Q: What is the target?

A: Protein-L-isoaspartate O-methyltransferase from Bacteroidota, or possibly one domain of it. The binder is an 85-residue minibinder.

Q: The target sequence is: MKKGDKVLEIGTGSGYQTCILMELGADVYTIERQESLYNRTIQVLPYMGYNPKFFLGDGSKGIPGNAPYDKIIVTAGAPFVPEIMLKQLKIGGVFVIPVGDEKAQKMVTILRVGENDFERIELDTFRFVPLVGDQAW

The starting binder is: MDLRLNLDGYSQREAVRMYRYLDEAVDDQYAVLQHGPGGVVLEVSDVSEDELDDIIDSVEEAAEEEGDEVVEELLELLREFRRNN

Folding the sequences together gives this model.
Amino acid sequence: MKKGDKVLEIGTGSGYQTCILMELGADVYTIERQESLYNRTIQVLPYMGYNPKFFLGDGSKGIPGNAPYDKIIVTAGAPFVPEIMLKQLKIGGVFVIPVGDEKAQKMVTILRVGENDFERIELDTFRFVPLVGDQAW
Amino acid sequence: MDLRLNLDGYSQREAVRMYRYLDEAVDDQYAVLQHGPGGVVLEVSDVSEDELDDIIDSVEEAAEEEGDEVVEELLELLREFRRNN
């Protein structure tokens, strides 16, 4: 996460992650499907001093009207990676989503390397303690 | 084209209701309601002229059936958008 990144967050929820992203310097676009959560967060976050761009709508399609994004972060798991959102990334942008069912999810990271070229990075590799000097772990 | 309706003059409840009516009127498009420092905007991205006409027809039918002032306001905003685009 770089300061000034244009970040799409799918699933505003309580706004907790939204605030973290904004403390890291992101320009946050956040979408929520639930009207009650949307209505609450558009009041609460500005009162706390956070003014992201809030959206009410079906987040499964991203927010194409404000695309492209440096990063897209999905907070709720999905059964598969929604390809329509991948094309809303800038080239060099990163998509992060938990994939699977409620009992077994893996974090999937996808890098857009070209106009129609994507590189998937799976995080299910078992990790040993790295042998990298005094900065290991 | 992007259909964008400025809803700054409406309450939060009215804006959410306009979103519902518009979302029900779209077919292959996606409606979102935006709230932020730039104001309140109801948007449908990537709409053709024919698709806009279909959306207006659908909202017009809803306005005739519902008698809800909110859907009549939405219809007026859509018609003004169409005239200007």
């Amino acid at each position: 996460m770089k300061k000034g990144d244009k970040v799409l967050e799918i699933g505003t929820g309580s706004g907790y992650q939204t605030c973290i992203l904004m403390e890291l310097g992101a320009d946050v676009y956040t979408i929520e499907r639930q009207e009650s959560l949307y209505n609450r967060t558009i009041q609460v976050l500005p009162y706390m001093g956070y003014n992201p761009k809030f959206f009410l709508g079906d987040g499964s399609k991203g927010i194409p009207g404000n695309a492209p994004y440096d990063k897209i972060i999905v907070t709720a798991g999905a059964p598969f990676v929604p390809e329509i959102m991948l094309k809303q990334l800038k080239i060099g942008g990163v998509f992060v989503i938990p994939v699977g069912d409620e009992k077994a999810q893996k974090m999937v990271t996808i890098l857009r390397v070209g106009e129609n070229d994507f590189e998937r990075i799976e995080l299910d590799t078992f990790r040993f303690v790295p042998l990298v000097g005094d900065q290991a772990w | 084209m992007d259909l964008r309706l400025n809803l700054d003059g409406y309450s939060q409840r009215e804006a959410v209701r306009m979103y519902r009516y518009l979302d029900e009127a779209v077919d292959d498009q996606y409606a979102v309601l935006q709230h932020g420092p730039g104001g309140v905007v109801l948007e449908v991205s990537d709409v053709s002229e024919d698709e806009l006409d279909d959306i207006i027809d659908s909202v017009e039918e809803a306005a005739e059936e519902e008698g809800d002032e909110v859907v009549e306001e939405l219809l007026e905003l859509l018609r003004e958008f169409r005239r200007n685009n």

Where do they meet?

A: At the target's strand around Phe54 to Leu56, the neighbouring helix bearing Glu35, Tyr38, Asn39 and Ile42, and the loop from Gly57 to Asn66. All structures and binding changes here are predictions, not measurements. Each variant mutates the reference, meaning the best binder so far.

Q: Categorise the predicted effect of Arg20→Thr/Tyr30→Glu: affinity-enhancing, affinity-reducing or affinity-neutral.

A: Affinity-reducing, with no reliable pose. In the reference, Arg20 on the first helix forms a salt bridge with target Glu35, and loop residue Tyr30 rests against target Lys61. Threonine is short and uncharged, so it cannot supply that bridge, though either mutation could be responsible.

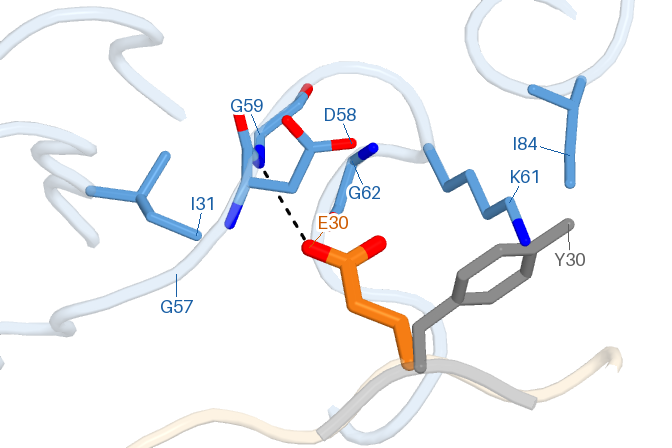
Tyr30→Glu near target Asp58 and Lys61, with the old side chain gray, the new one orange and target residues blue. Each close-up shows one of several predicted models, with close polar atoms joined by dashes; the text follows the consensus of the predictions, so the two can differ.

Q: Is Val16→Ile/Leu33→Tyr expected to keep, gain or lose binding?

A: Likely to lose a great deal, and its placement is uncertain. Helical Val16 touches target Glu35 and Leu56. Leu33, on the second strand, sits against target Tyr38 and Leu56 and pairs backbones with the latter. Larger side chains may crowd this shared patch.

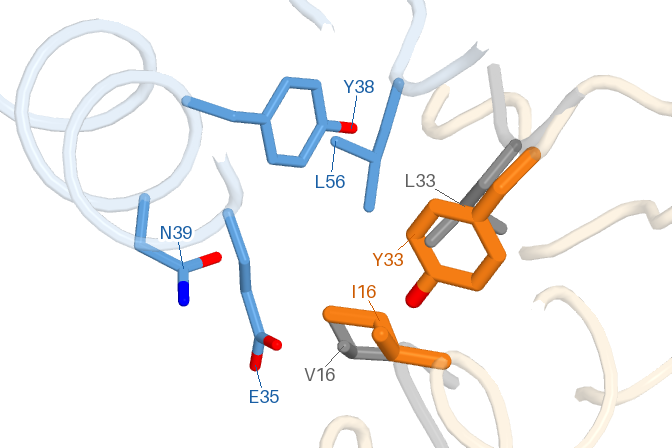
Val16→Ile/Leu33→Tyr with target Glu35, Tyr38 and Leu56.

Q: Will the target be bound less tightly after Tyr19→Glu/Ser45→Arg?

A: Yes, far less tightly in the prediction, with no dependable pose. Tyr19, on the first helix, covers target Leu56 and Gly57, while loop residue Ser45 hydrogen-bonds to the backbone of target Gly65. Replacing the ring with a carboxylate plausibly suits that nonpolar surface poorly.

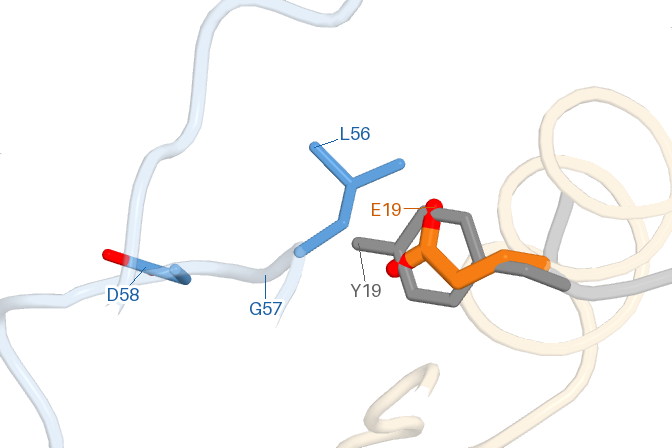
Tyr19→Glu with target Leu56, Gly57 and Asp58.

Q: Determine whether binding rises after Val32→Ile/Ser45→Tyr.

A: No, predicted binding stays about flat. On the second strand, Ile32 meets target Phe55 as valine does. Tyr45 trades the hydrogen bond for packing against target Pro64 and Gly65, perhaps an even exchange. The starting design remains the reference.

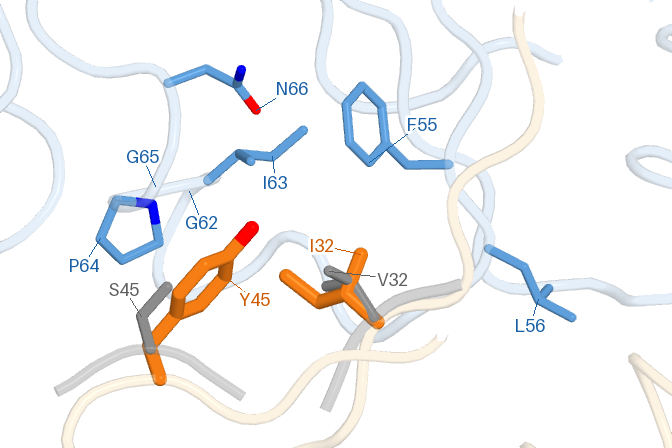
Val32→Ile/Ser45→Tyr with target Phe55, Pro64 and Gly65.

Q: What would you expect Gln12→Asn/Tyr30→Ser to do to binding strength?

A: Probably strengthen it, so this becomes the reference. On the first helix, Gln12 hydrogen-bonds to target Asn39 and Gln43 and touches Ile42; the shorter Asn12 keeps only the Asn39 bond. Ser30 merely brushes target Asp58 and Lys61, but binder Asp28 gains a backbone hydrogen bond to Lys61. Removing the ring may let the loop settle there, although neither mutation is tested alone.

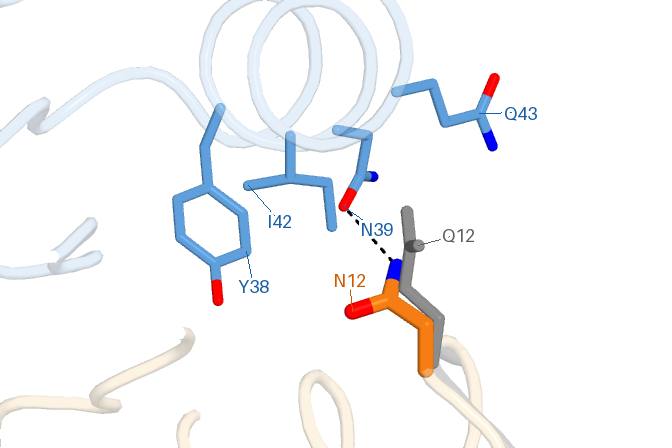
Gln12→Asn with target Asn39, Ile42 and Gln43.

Q: Is Tyr19→His/Ser45→Asp deleterious to binding?

A: Yes, it is predicted to be deleterious. The smaller His19 retains target Leu56 but loses Gly57. Asp45 only grazes target Pro64, and Ser45 is itself only loosely in contact in this reference. Binder Asn12 and Val16 pick up target Ile42 and Tyr38 respectively, but the bond to target Asn39 disappears, suggesting a shifted helix.

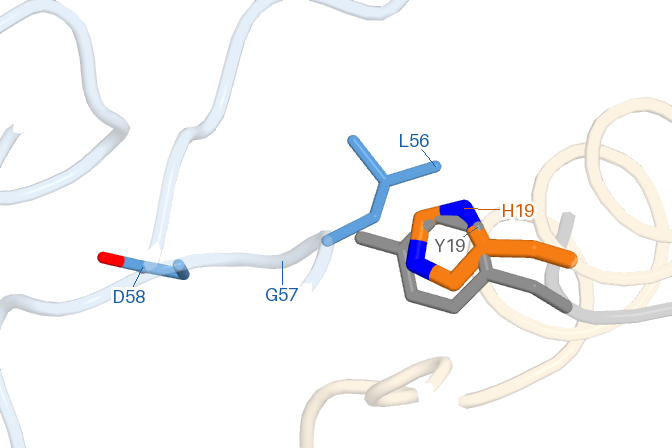
Tyr19→His with target Leu56 and Gly57.

Q: How would you categorise the modelled effect of Tyr19→Leu/Leu33→Ile?

A: Strongly affinity-reducing, without a trustworthy pose. Both original residues lean on target Leu56. The replacements are hydrophobic, but one lacks the flat ring and the other branches closer to the backbone, so shape may matter here.

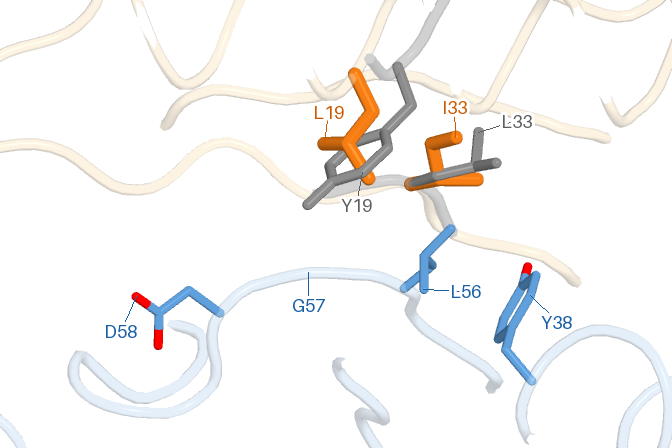
Tyr19→Leu/Leu33→Ile with target Tyr38, Leu56 and Gly57.

Q: Should Arg20→Lys/Leu33→Phe keep, gain or lose binding?

A: It is likely to lose much of it, and no clear pose emerges. Lysine keeps the charge but may not reproduce arginine's geometry at target Glu35. Phenylalanine may fit poorly against target Tyr38 and Leu56.

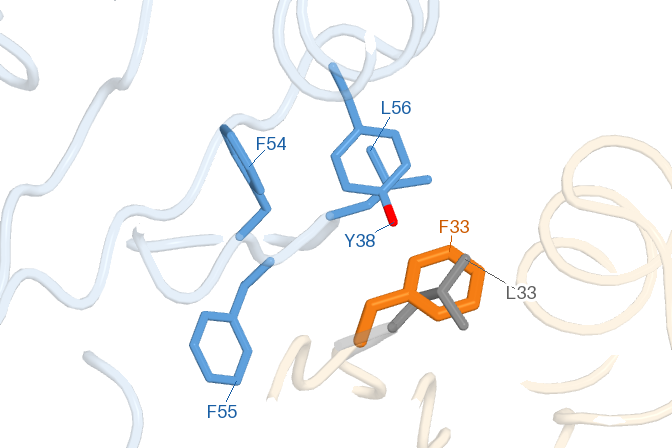
Leu33→Phe near target Tyr38 and Leu56, with the variant laid onto the earlier design's pose.

Q: Does Glu43→Gln/Ser45→Ala leave the target less tightly bound?

A: No, more tightly as modelled, and both mutations are carried forward. Glu43, on the third strand, just skims target Gly65, whereas Gln43 hydrogen-bonds to target Asn66. Its amide can donate as well as accept a bond. Ala45 turns a glancing contact into packing on target Pro64, a reasonable partner for a methyl group.

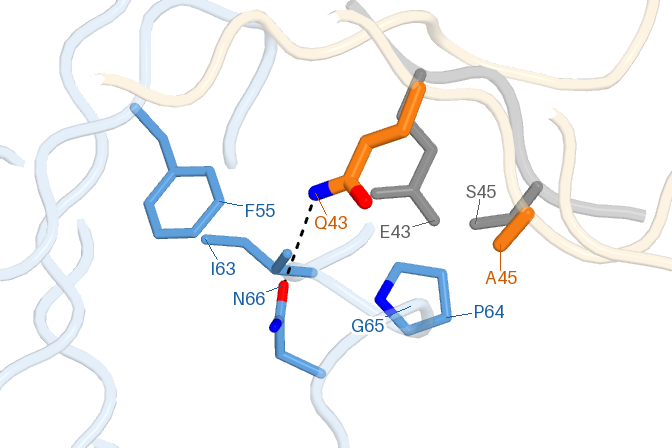
Glu43→Gln/Ser45→Ala with target Pro64, Gly65 and Asn66.

Q: Does binding rise after Gln34→Tyr/His35→Met?

A: No, the prediction falls sharply and the placement is unresolved. Both sit on the second strand: Gln34 lies against target Phe55, and His35 contacts target Ile42 and Phe54, pairing backbones with Phe54. The new side chains may disturb that strand pairing.

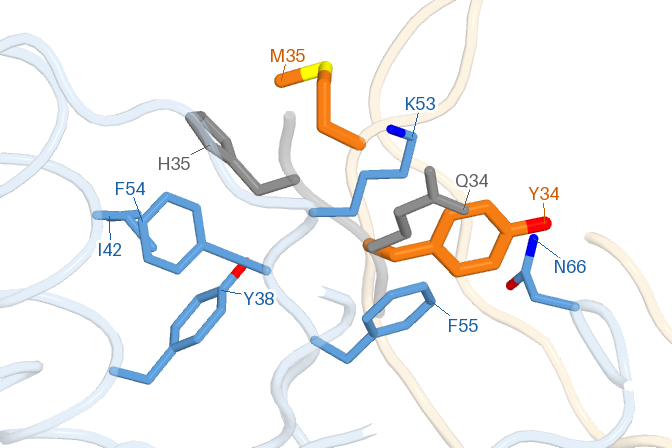
Gln34→Tyr/His35→Met with target Ile42, Phe54 and Phe55.

Q: What should Arg4→Lys/Gln29→Asp do to binding, if anything?

A: Probably next to nothing, so the reference stands. Position 4, on the first strand, loses a marginal contact with target Gly65. In the loop, Gln29 grazes target Lys61, while Asp29 lies against target Asp58. Added contact may offset the repulsion between like charges.

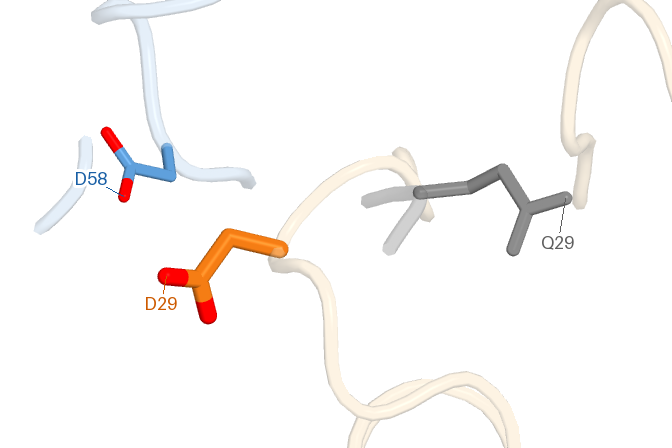
Gln29→Asp beside target Asp58, with the old binder laid onto the new pose.

Q: Is Pro37→Gly/Glu61→Arg deleterious?

A: No, it is predicted to be advantageous and becomes the reference. Loop position 37 swaps faint contacts with target Asn51 and Pro52 for one with Lys53. Binder position 61, on the second helix, makes no lasting contact before or after. The contacts do not explain this gain.

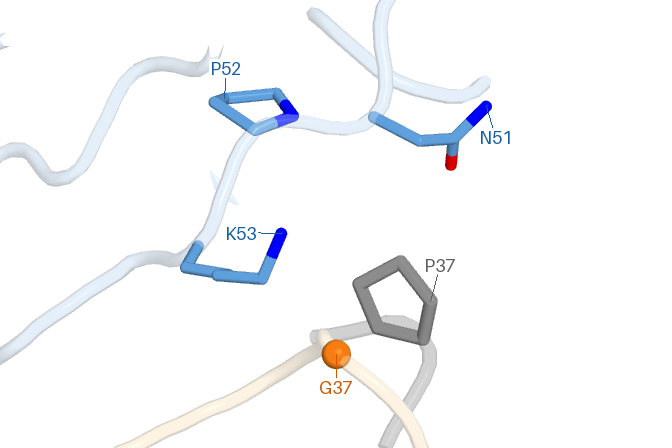
Pro37→Gly with target Asn51, Pro52 and Lys53.

Q: Which predicted category fits Tyr19→Gln/Asp28→Gln?

A: Affinity-reducing. Gln28 preserves the loop's backbone bond to target Lys61, and Val16 gains target Tyr38. Gln19 reaches target Leu56 but not Gly57, so reduced coverage may contribute.

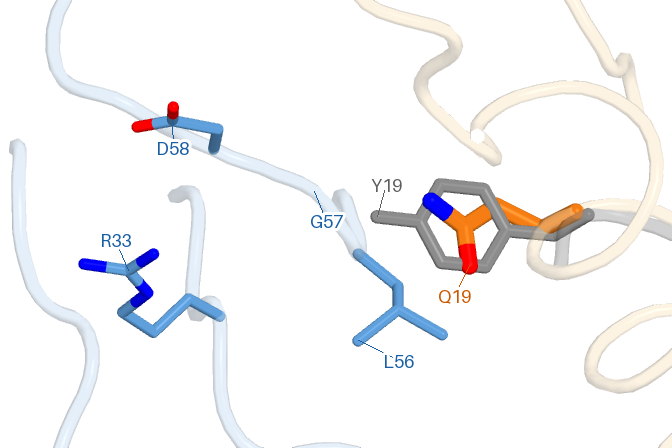
Tyr19→Gln with target Leu56 and Gly57.

Q: Is Asp2→Leu/Tyr19→Trp expected to keep, gain or lose binding?

A: Likely to lose heavily. Position 2, near the binder's N-terminus, gives up a faint contact with target Gly65. Trp19 keeps target Leu56 and Gly57, adds Glu35 and hydrogen-bonds to the Leu56 backbone, while Val16 gains target Tyr38. These richer contacts leave the loss unexplained.

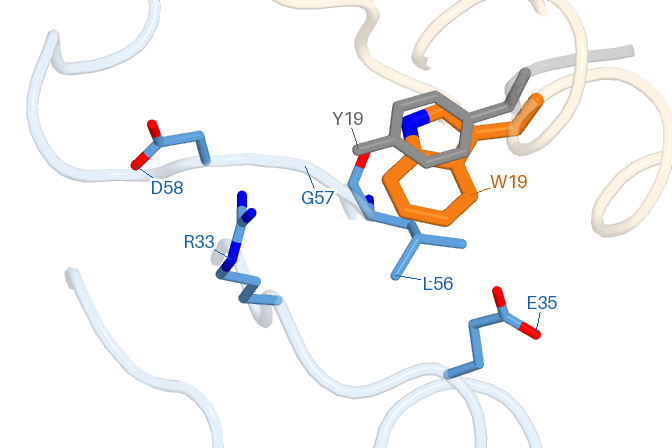
Tyr19→Trp with target Glu35, Leu56 and Gly57.

Q: Will binding be less tight after Tyr19→Phe/Gln34→Thr?

A: Yes, much less tight by prediction. Phe19 still covers target Leu56 and Gly57, and Thr34 still meets target Phe55. However, Asn12 loses its bond to target Asn39 and Ala45 leaves target Pro64, so small central changes may unsettle both edges.

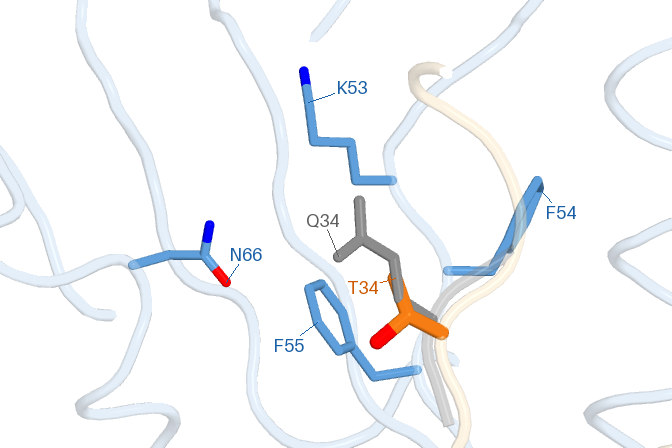
Gln34→Thr with target Lys53, Phe54 and Phe55.

Q: Determine whether binding rises after Asp28→Ile/Leu33→Met.

A: No, computed binding falls steeply. Ile28 keeps the backbone bond to target Lys61, and Met33 keeps leucine's packing and strand pairing. The contacts show no cause, though methionine's greater flexibility could carry a cost.

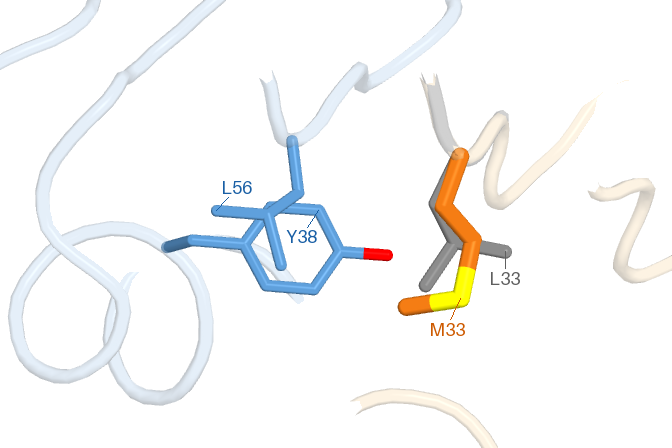
Leu33→Met with target Tyr38 and Leu56.

Q: What would you expect of Arg20→Lys/Asp28→Val?

A: Probably much weaker binding, with no convincing pose. The changes fall on the salt bridge to target Glu35 and the loop bonded to target Lys61. Lys20 appears in both this and an earlier large loss, which casts suspicion on it without isolating it.

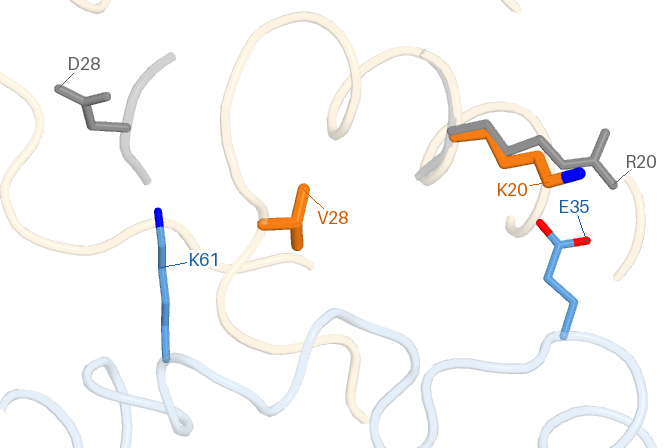
Arg20→Lys/Asp28→Val near target Glu35 and Lys61, with the variant laid onto the earlier design's pose.

Q: Which design is best overall?

A: The one carrying Gln12→Asn/Tyr30→Ser/Pro37→Gly/Glu43→Gln/Ser45→Ala/Glu61→Arg. It is predicted to bind far better than the start, with a confidently modelled interface.

Its sequence is: MDLRLNLDGYSNREAVRMYRYLDEAVDDQSAVLQHGGGGVVLQVADVSEDELDDIIDSVERAAEEEGDEVVEELLELLREFRRNN

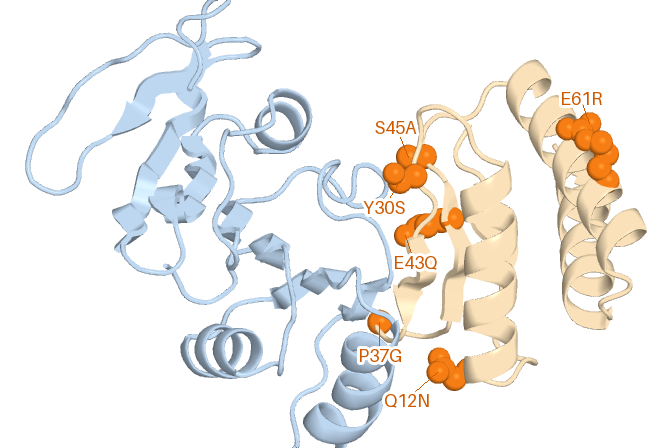
The whole final complex, with the target pale blue, the binder pale orange and side chains that differ from the start as orange spheres.

Q: What does this target want from a binder?

A: The predictions favor a strand whose Leu33 and His35 pair backbones with target Leu56 and Phe54, with Val32 and Gln34 against target Phe55. Alongside it, they favor a helix offering compact Val16, Tyr19 over target Leu56 and Gly57, and Arg20 for target Glu35.

The gains come outside that core, from variants with an amide at 12 for target Asn39, another at 43 for target Asn66, alanine at 45 for target Pro64, and small residues at 30 and 37. Arg61 accompanies one gain without an evident role, and Asp28 supplies a backbone bond to target Lys61.

The predictions argue against replacing Tyr19, Arg20, Leu33, Gln34 or Asp28, even with similar residues. Every variant that does so fares worse, although the mutations always come in pairs and individual blame remains an inference.